# A Two-Helix Minibinder for an Escherichia coli GGDEF Domain-Containing Protein

The target sequence is: SAQIREILISESAWEEMTCLFAPSLTNTYNRRYFIDSLKNISKHHDFSVIMLDIDNFKSINDKWGHHMGDQVIVMVTRIIKKSIRKEDILGRLGGEEFGIIIKGNTQKLLLSIAERIRKNIEEQCSEKLLSHGPEKITVSIGCFTSKENNLSPSEMLVNADKALYQAKRTGKNKVIIHSK

The starting binder, 70 residues long, is: MSEKEKIYDELAELAMKFILEQFAYIQKLDELAENTDDEEKKDKYEDLITEAQLRILDVRHYMKKLAEKL

The two are predicted to dock like this:
């Protein structure tokens, strides 16, 4: 009972417990499985990487509390899953940061998927939370694709992260695609 | 141990039992979603998963709020 109290109250104990019951509370790959999947796919397929971050997430937590922040994470995850293809892989890389592996390497395909994600979150996320939180939730998205280049999975992520950083610096709620 | 703390811990055991049941339900729904080719059924299972996840978060939130009063 004291142990149960700690699990419910402590963020670290809660995270440890929830990690045991499913791939995650958001039902997505964690960072480790995402990186392993990326390494495996890169051996056999052309691929692209999407990095996504929830805009102003600290402000959401500050204004509506961490409970609302957690609900936002759950809803963003659901909307991303509905917006990507069955063969695409979604992972949660950090608190408000997601990664997506796209099989295929054309900018047109990548933009189509990334813009669908961005638009669906902008249009649907706050509405699905049943109106007691932020009126508008958006994401910034950075994408990277490579034309048969020998870049490592790590380098692909770094380049997608740079594109994400640019999206955030230039106004947020947008998609930036870098390629080599 | 105060009377408030004893009552809280009894309620916390019930809350944890509920949360664990929700995780088991989510696991079963996830299996159903992965094993169907019917996109409409898959979408419904995923919505039920989301609803269960939100219930877990709500129960935990209320238990944390109650704990602040101990």
């Amino acid at each position: 009972s004291a142990q149960i109290r700690e699990i419910l109250i402590s963020e670290s104990a809660w995270e440890e417990m929830t990690c045991l019951f499913a791939p995650s509370l958001t039902n997505t790959y964690n960072r480790r499985y995402f990186i392993d999947s990326l390494k495996n796919i890169s051996k056999h397929h052309d691929f692209s990487v999407i990095m996504l971050d929830i805009d102003n997430f600290k402000s959401i937590n500050d204004k509506w509390g961490h409970h609302m922040g957690d609900q936002v994470i759950v809803m963003v995850t659901r909307i991303i899953k509905k917006s990507i293809r069955k063969e695409d892989i979604l992972g949660r890389l950090g608190g408000e940061e997601f990664g997506i592996i796209i099989k295929g390497n054309t900018q047109k395909l990548l933009l189509s998927i990334a813009e669908r994600i961005r638009k669906n979150i902008e249009e649907q996320c706050s509405e699905k939370l049943l109106s007691h939180g932020p009126e508008k939730i958006t994401v910034s998205i950075g994408c990277f694709t490579s034309k048969e280049n020998n870049l490592s999975p790590s380098e692909m992520l770094v380049n997608a992260d740079k594109a994400l950083y640019q999206a955030k610096r230039t106004g947020k709620n947008k998609v930036i695609i870098h390629s080599k | 141990m105060s009377e408030k703390e004893k009552i809280y811990d009894e309620l916390a055991e019930l809350a944890m039992k509920f949360i664990l049941e929700q995780f088991a339900y989510i696991q079963k729904l996830d299996e159903l979603a992965e094993n169907t080719d019917d996109e409409e059924k898959k979408d419904k299972y995923e919505d039920l998963i989301t609803e269960a996840q939100l219930r877990i978060l709500d129960v935990r939130h209320y238990m944390k709020k109650l704990a602040e009063k101990l």

The site on this GGDEF domain-containing protein is mostly helical. One side offers nonpolar target residues, including I4, L8, W14, M17, F21 and L25, with the charged R5 and E11 among them. The other follows a target helix from H67 through Q71 and V74 to the basic R78, K81 and K82, with K86 in a loop beyond. The binder's first helix lies mainly against the nonpolar side, while its second reaches both.

All structures and binding outcomes described here are computed rather than measured. Each candidate is made from the baseline, the best design up to that point, and compared with it.

## The basic patch and the middle of the site

The first candidate changes K to R at position 42, in the binder's second helix, where the lysine has no steady contact with the target. Due to this mutation, the interaction is predicted to be reinforced, and the candidate becomes the baseline.

R42 lies near the target's K86, a pairing of like charges that does not explain the gain. Elsewhere, binder E46 forms a salt bridge with target K81, so the benefit may be indirect.

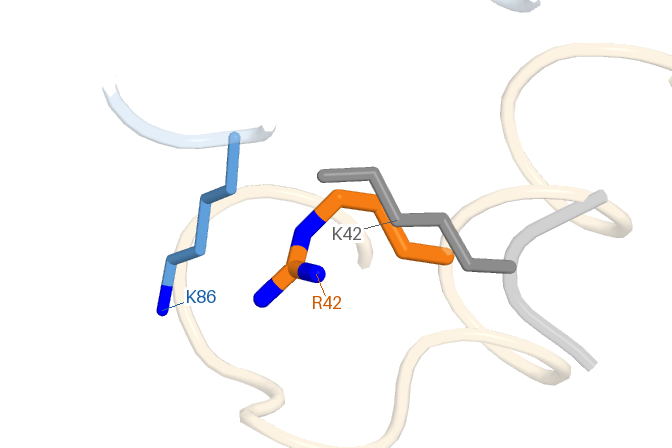
K to R at position 42 beside target K86, with the old side chain in gray, the new one in orange and the target in blue. Each close-up shows one of several predicted models, with close polar atoms joined by dashes; the text counts only contacts that most of the models share.

The next candidate combines A to L at position 12, in the first helix, with Q to V at position 53, in the second. A12 only grazes the target's I4 and L8, while Q53 packs against target V74 and hydrogen-bonds to the backbone of target L25. This variant is predicted to lose affinity and is set aside.

L12 reaches target R5, which binder Y8 no longer touches. V53 still meets V74, but valine has no polar side-chain group to bond with the backbone. That loss is a plausible cause, although the two mutations cannot be separated.

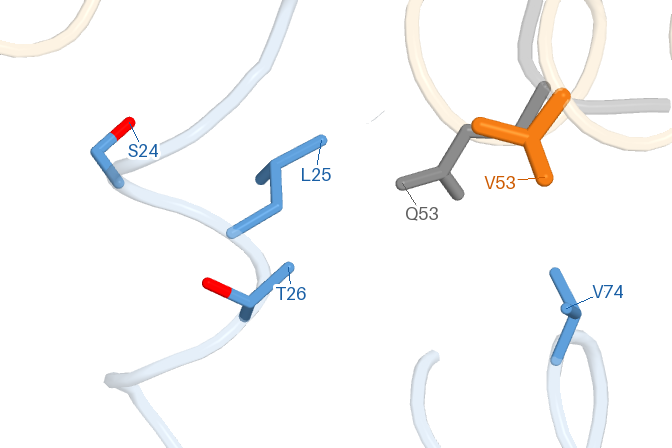
Q to V at position 53, with target S24, L25, T26 and V74.

Another mutation in the second helix is T to A at position 50, where the threonine rests against the target's R78. The variant looks like a worse binder than the baseline in the prediction, and is not kept.

A50 still touches R78, and binder L54 and L57 even pick up contacts, so the contacts give no clear explanation. Alanine may simply fill the space less well in this setting.

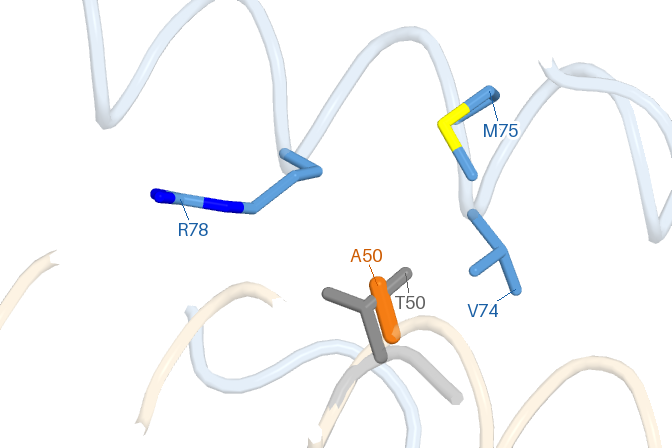
T to A at position 50, with target V74, M75 and R78.

In the first helix, D to N at position 30 removes the charge from a residue that only brushes the target's S24. Relative to the baseline, the mutation seems to leave predicted complex formation unaffected, so D30 stays.

N30 makes a similarly faint contact with target N27. A side chain this peripheral probably contributes little as either acid or amide.

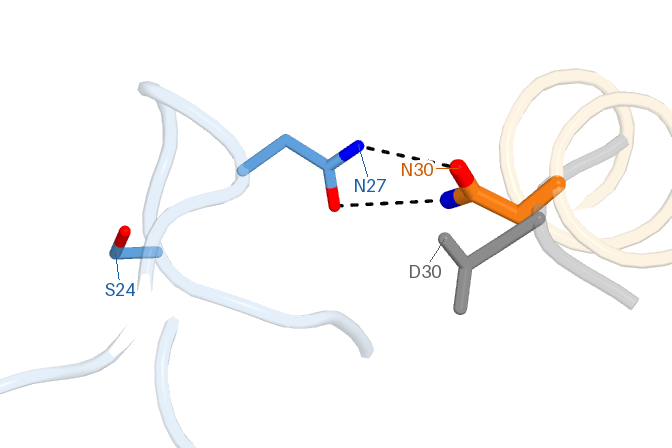
D to N at position 30, with target S24 and N27.

## The two ends of the interface

Two first-helix mutations come together: D to W at position 9 and E to Y at position 13. D9 touches the target's S1 and forms a salt bridge with its R5, while E13 packs against target S1 and I4 and hydrogen-bonds to the S1 backbone. Benchmarked against the baseline, the variant ranks about equally for predicted binding and is not adopted.

W9 lies against target R5 and L8, whereas Y13 finds no steady partner. The binder shifts on the target, bringing its Y8 and A12 to target W14 and drawing its M16 away from target I4 and I7. The new contacts appear to offset the lost ones.

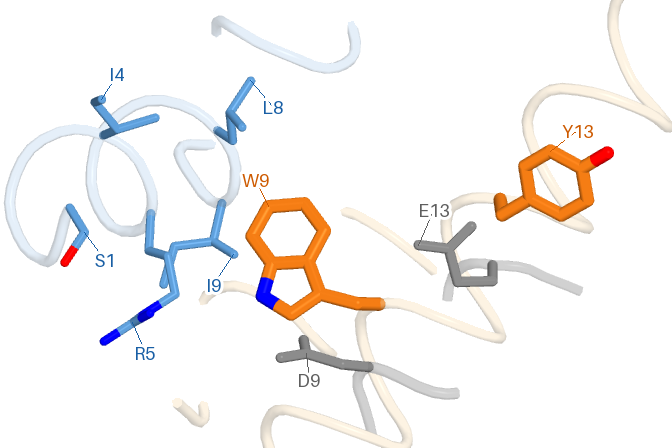
D to W at position 9 and E to Y at position 13, with target S1, I4, R5, L8 and I9.

At the opposite end, a candidate pairs E to F at position 46 with T to A at position 50. Both original residues pack against the target's R78, and E46 also holds the salt bridge to K81. Due to these mutations, the modelled interaction is reinforced. This candidate becomes the baseline, carrying R42, F46 and A50.

F46 packs against target K81 and K82, and A50 remains against R78. Although lysine ends in a charge, its long hydrocarbon stem can support an aromatic ring. Binder D43 loses its bonds to R78, but the region around the binder's loop now engages target K86, through backbone hydrogen bonds at E34 and T36 and a salt bridge from D37. Since alanine at position 50 was unfavorable alone, the gain probably comes from F46, either by itself or in cooperation with its smaller neighbor.

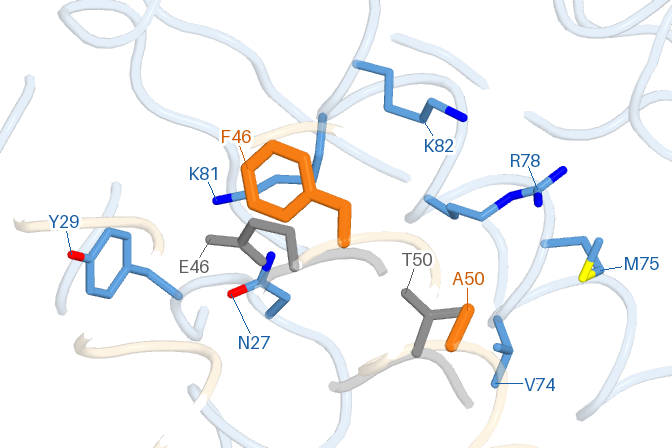
E to F at position 46 and T to A at position 50, with target residues including R78, K81 and K82.

## Around the target's N-terminal helix

Late in the binder's second helix, M to Q at position 63 replaces a side chain that packs against the target's L8. The variant is predicted to lose a great deal of affinity and is dropped.

Q63 still touches L8, so no missing contact accounts for the result. Glutamine is about as long as methionine but ends in a polar amide, which is probably costly to shield from water in nonpolar surroundings.

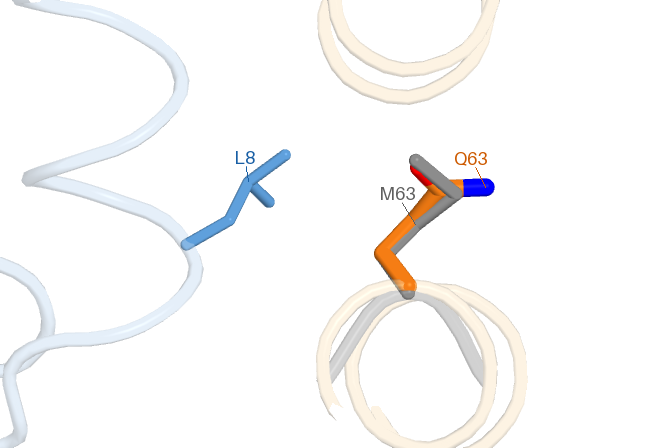
M to Q at position 63, with target L8.

The following candidate combines E to S at position 13 with R to Y at position 60. E13 bonds to the backbone of the target's S1 and touches its I4. R60, in the second helix, packs against target L8 and W14, hydrogen-bonds to the L8 backbone and forms a salt bridge with target E11. As modelled, the variant looks like a far worse binder than the baseline, which stands.

S13 hardly reaches the target. Y60 preserves the packing but neither polar interaction, and binder E5 loses its salt bridge to target R5. Position 60 is the likelier cause, since E13 was replaced earlier without net cost, but this pair does not isolate it.

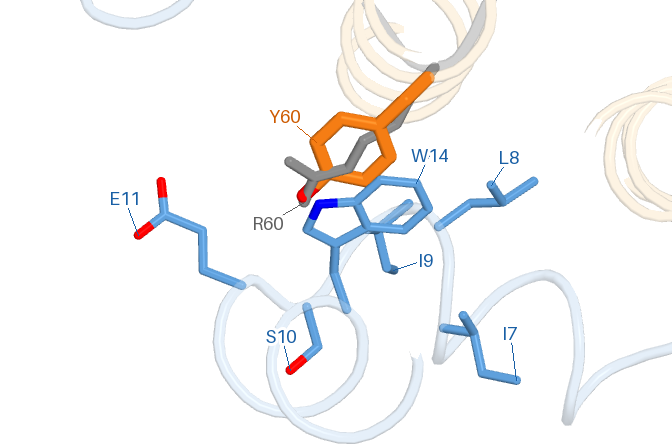
R to Y at position 60, with target residues including L8, E11 and W14.

Near the start of the first helix, E to I at position 5 alters a residue that forms a salt bridge with the target's R5. Relative to the baseline, this seems to leave predicted complex formation unaffected, and E5 is retained.

I5 makes only glancing contact with the arginine. Salt bridges at the rim of an interface compete with water, which may be why this one is dispensable.

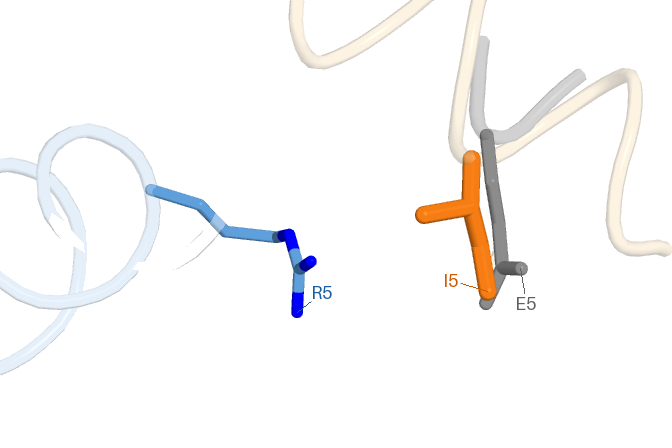
E to I at position 5, with target R5.

R to E at position 60 reverses the charge of the residue that engages the target's L8, E11 and W14. Benchmarked against the baseline, the variant ranks far lower for predicted binding and is discarded.

E60 keeps only the contact with W14. Its carboxylate cannot donate a hydrogen bond to the backbone and should repel E11, which also loses its salt bridge with binder K64. This single mutation establishes that position 60 matters in the model. Together with the tyrosine variant, it suggests that the site needs arginine's positive, hydrogen-bonding tip as well as its stem.

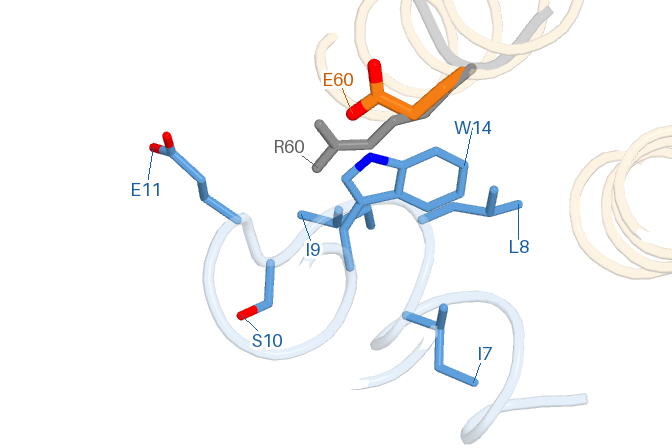
R to E at position 60, with target residues including L8, E11 and W14.

## The core and the binder's C-terminal end

One candidate makes a mutation in each helix: I to Y at position 26 and L to A at position 57. I26 has no steady target contact, while L57 packs against the target's D70 and Q71. Due to this pair, the predicted interaction is severely undermined, and neither mutation is kept.

Y26 reaches target L25, but A57 loses steady contact with the target. The short alanine may leave a gap, or the bulky tyrosine may crowd the core. Either could be responsible.

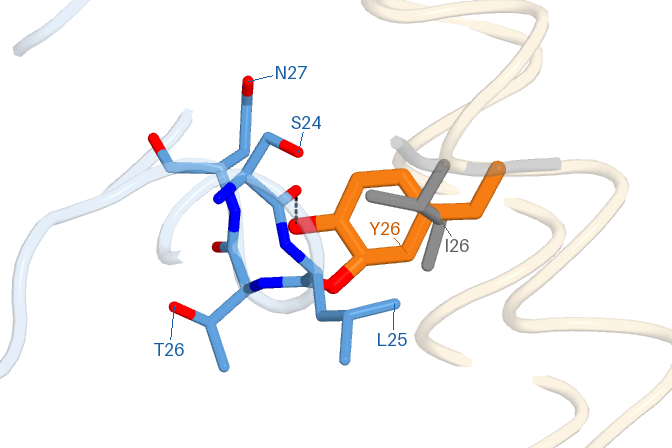
I to Y at position 26, with target S24, L25, T26 and N27.

At the binder's C terminus, L to Y at position 70 changes a residue that scarcely meets the target's R5. The variant is expected to keep roughly the affinity of the baseline, and does not replace it.

Y70 makes no steady contact, so its ring probably adds little. The salt bridge from binder E5 to target R5 disappears, again without an evident penalty.

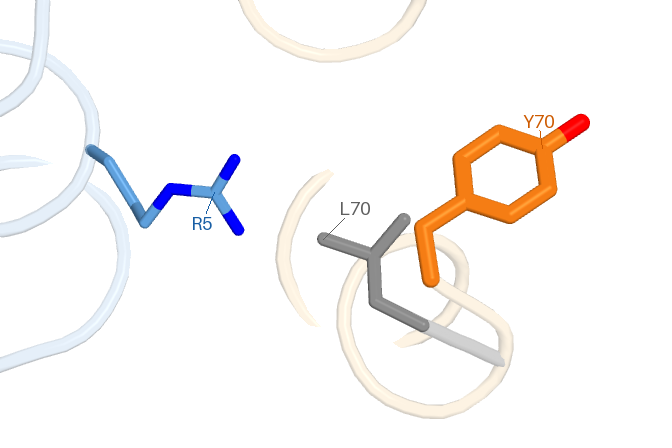
L to Y at position 70, with target R5.

Close by, M to L at position 63 is combined with A to Y at position 67. M63 packs against the target's L8, and A67 against its I9. In the prediction, this variant looks like neither a better nor a worse binder, so the baseline stays.

Y67 covers target I9 and R5, while L63 has no steady target contact. The tyrosine may compensate for that loss. Alternatively, since glutamine kept the L8 contact and fared poorly, nonpolar character at position 63 may matter more than the contact itself.

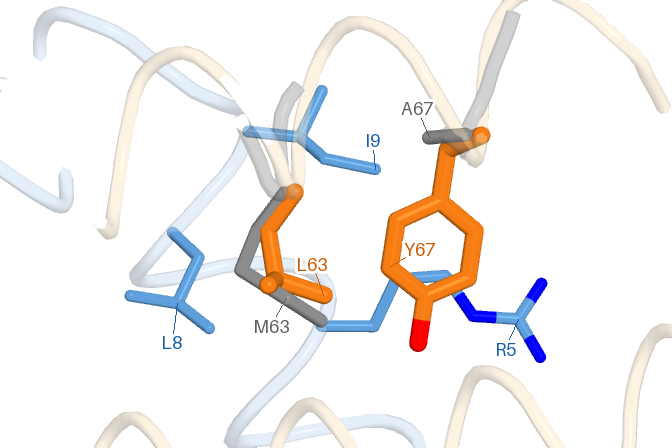
M to L at position 63 and A to Y at position 67, with target R5, L8 and I9.

## The central faces of both helices and their rim

In the first helix, F to D at position 23 accompanies D to N at position 30. F23 nestles among the target's M17, T18, F21 and L25, whereas D30 lightly touches target N27. Relative to the baseline, the pair seems to disfavor complex formation in the model and is not carried forward.

D23 trades all that packing for a hydrogen bond to target S24, and N30 stays marginal. Asparagine at position 30 was neutral on an earlier baseline, so the likely cause is the exchange of an aromatic ring for a small charged group on a largely nonpolar surface.

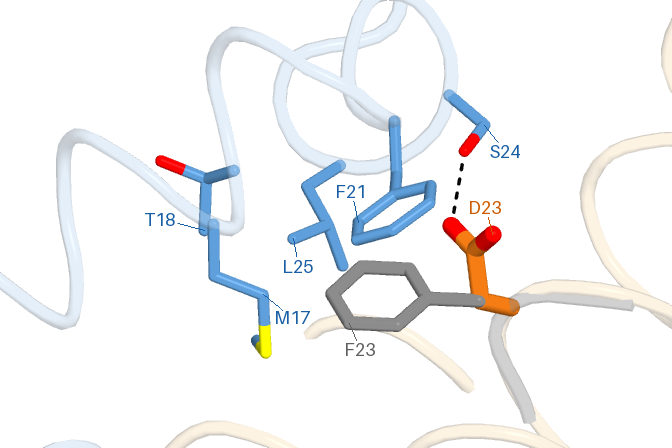
F to D at position 23, with target M17, T18, F21, S24 and L25.

In the second helix, D to N at position 43 comes with A to V at position 50. D43 lies against the target's K82, and A50 against its R78. Benchmarked against the baseline, this variant ranks far lower for predicted binding and is set aside.

N43 still touches K82, and V50 reaches target V74 as well as R78. However, binder D47 loses its salt bridge to R78, and binder R42 loses its contact with target K86. The branched valine may disturb the fit reached with F46, or removing a negative charge may weaken attraction to the basic patch.

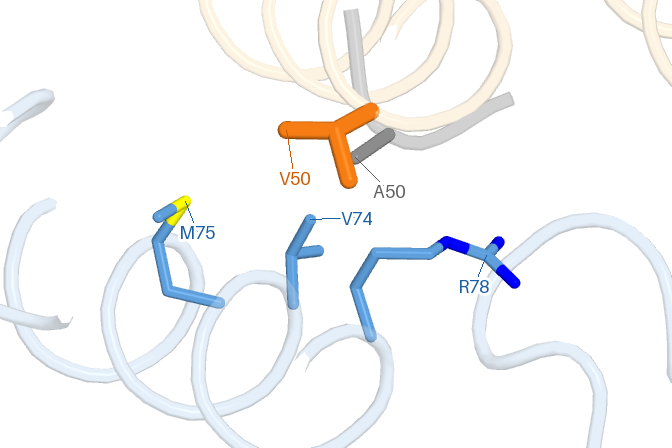
A to V at position 50, with target V74, M75 and R78.

Another candidate joins E to D at position 5 with D to W at position 58. E5 pairs with the target's R5, and D58, in the second helix, hydrogen-bonds to target H67. Due to these mutations, the computed interaction is strongly undermined, so the baseline is unchanged.

D5 keeps the salt bridge and adds a backbone hydrogen bond with R5. W58 packs against target H67 and S131 but gives up the hydrogen bond. Because position 5 tolerates even isoleucine, the large ring at position 58 is the more probable cause, though it is not tested alone.

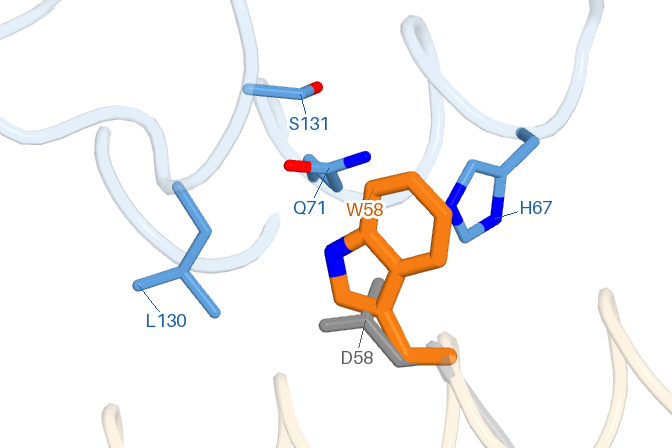
D to W at position 58, with target H67, Q71, L130 and S131.

At the rim of the first helix, Y to W at position 8 is paired with D to S at position 9. Y8 packs against the target's R5, and D9 forms a salt bridge with it. The variant is predicted to keep about the same affinity as the baseline and is not adopted.

W8 touches target R5 and I9, while S9 has no steady contact. Binder E5 loses its salt bridge too. The wider packing may compensate, or these charge pairs may have contributed little from the outset.

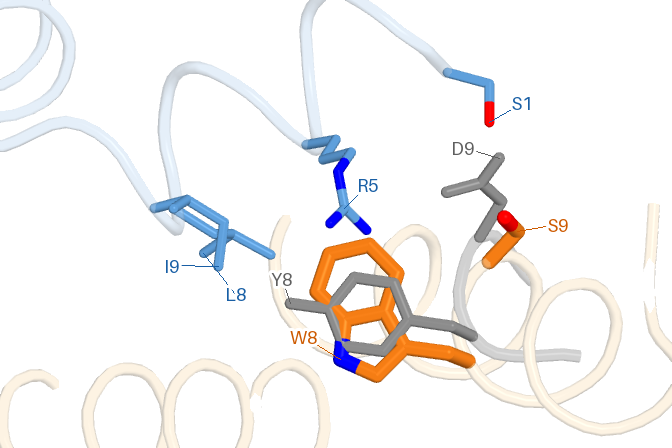
Y to W at position 8 and D to S at position 9, with target S1, R5, L8 and I9.

## What the target asks of a binder

The best design carries three mutations: K to R at position 42, E to F at position 46 and T to A at position 50. It ranks far above the starting binder for predicted binding, and its interface is modelled with confidence.

Its sequence is: MSEKEKIYDELAELAMKFILEQFAYIQKLDELAENTDDEEKRDKYFDLIAEAQLRILDVRHYMKKLAEKL

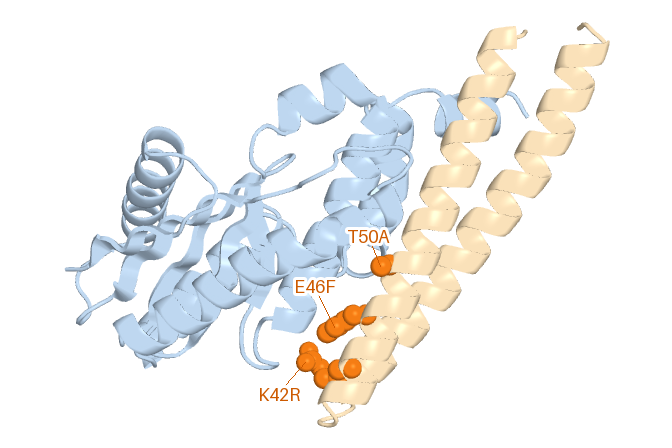
The final complex, with the target in pale blue, the binder in pale orange and the side chains that differ from the start as orange spheres.

On the nonpolar side, the predictions favor arginine at binder position 60, where it packs against target L8 and W14 while bonding to the L8 backbone and E11. They also favor a nonpolar residue at position 63 and an aromatic ring at position 23. Binder M16, I19, L20 and I56 complete this surface, although none was varied.

At the basic patch, the predictions favor R42 and the combination of F46 with A50, which lays a ring against the target's lysines while binder D37 and D47 supply opposite charges. Across the middle, they support retaining the hydrogen bonds of binder Q53 and D58 and the packing of L57, though that evidence comes from paired mutations.

Binder positions 5, 8, 9, 30, 67 and 70 appear more forgiving, and the salt bridges to target R5 seem expendable. The changes to avoid, by these predictions, are an acid at position 60 or 23, a polar amide at position 63, alanine at position 50 without F46, and probably extra bulk that displaces a hydrogen bond, as at position 58.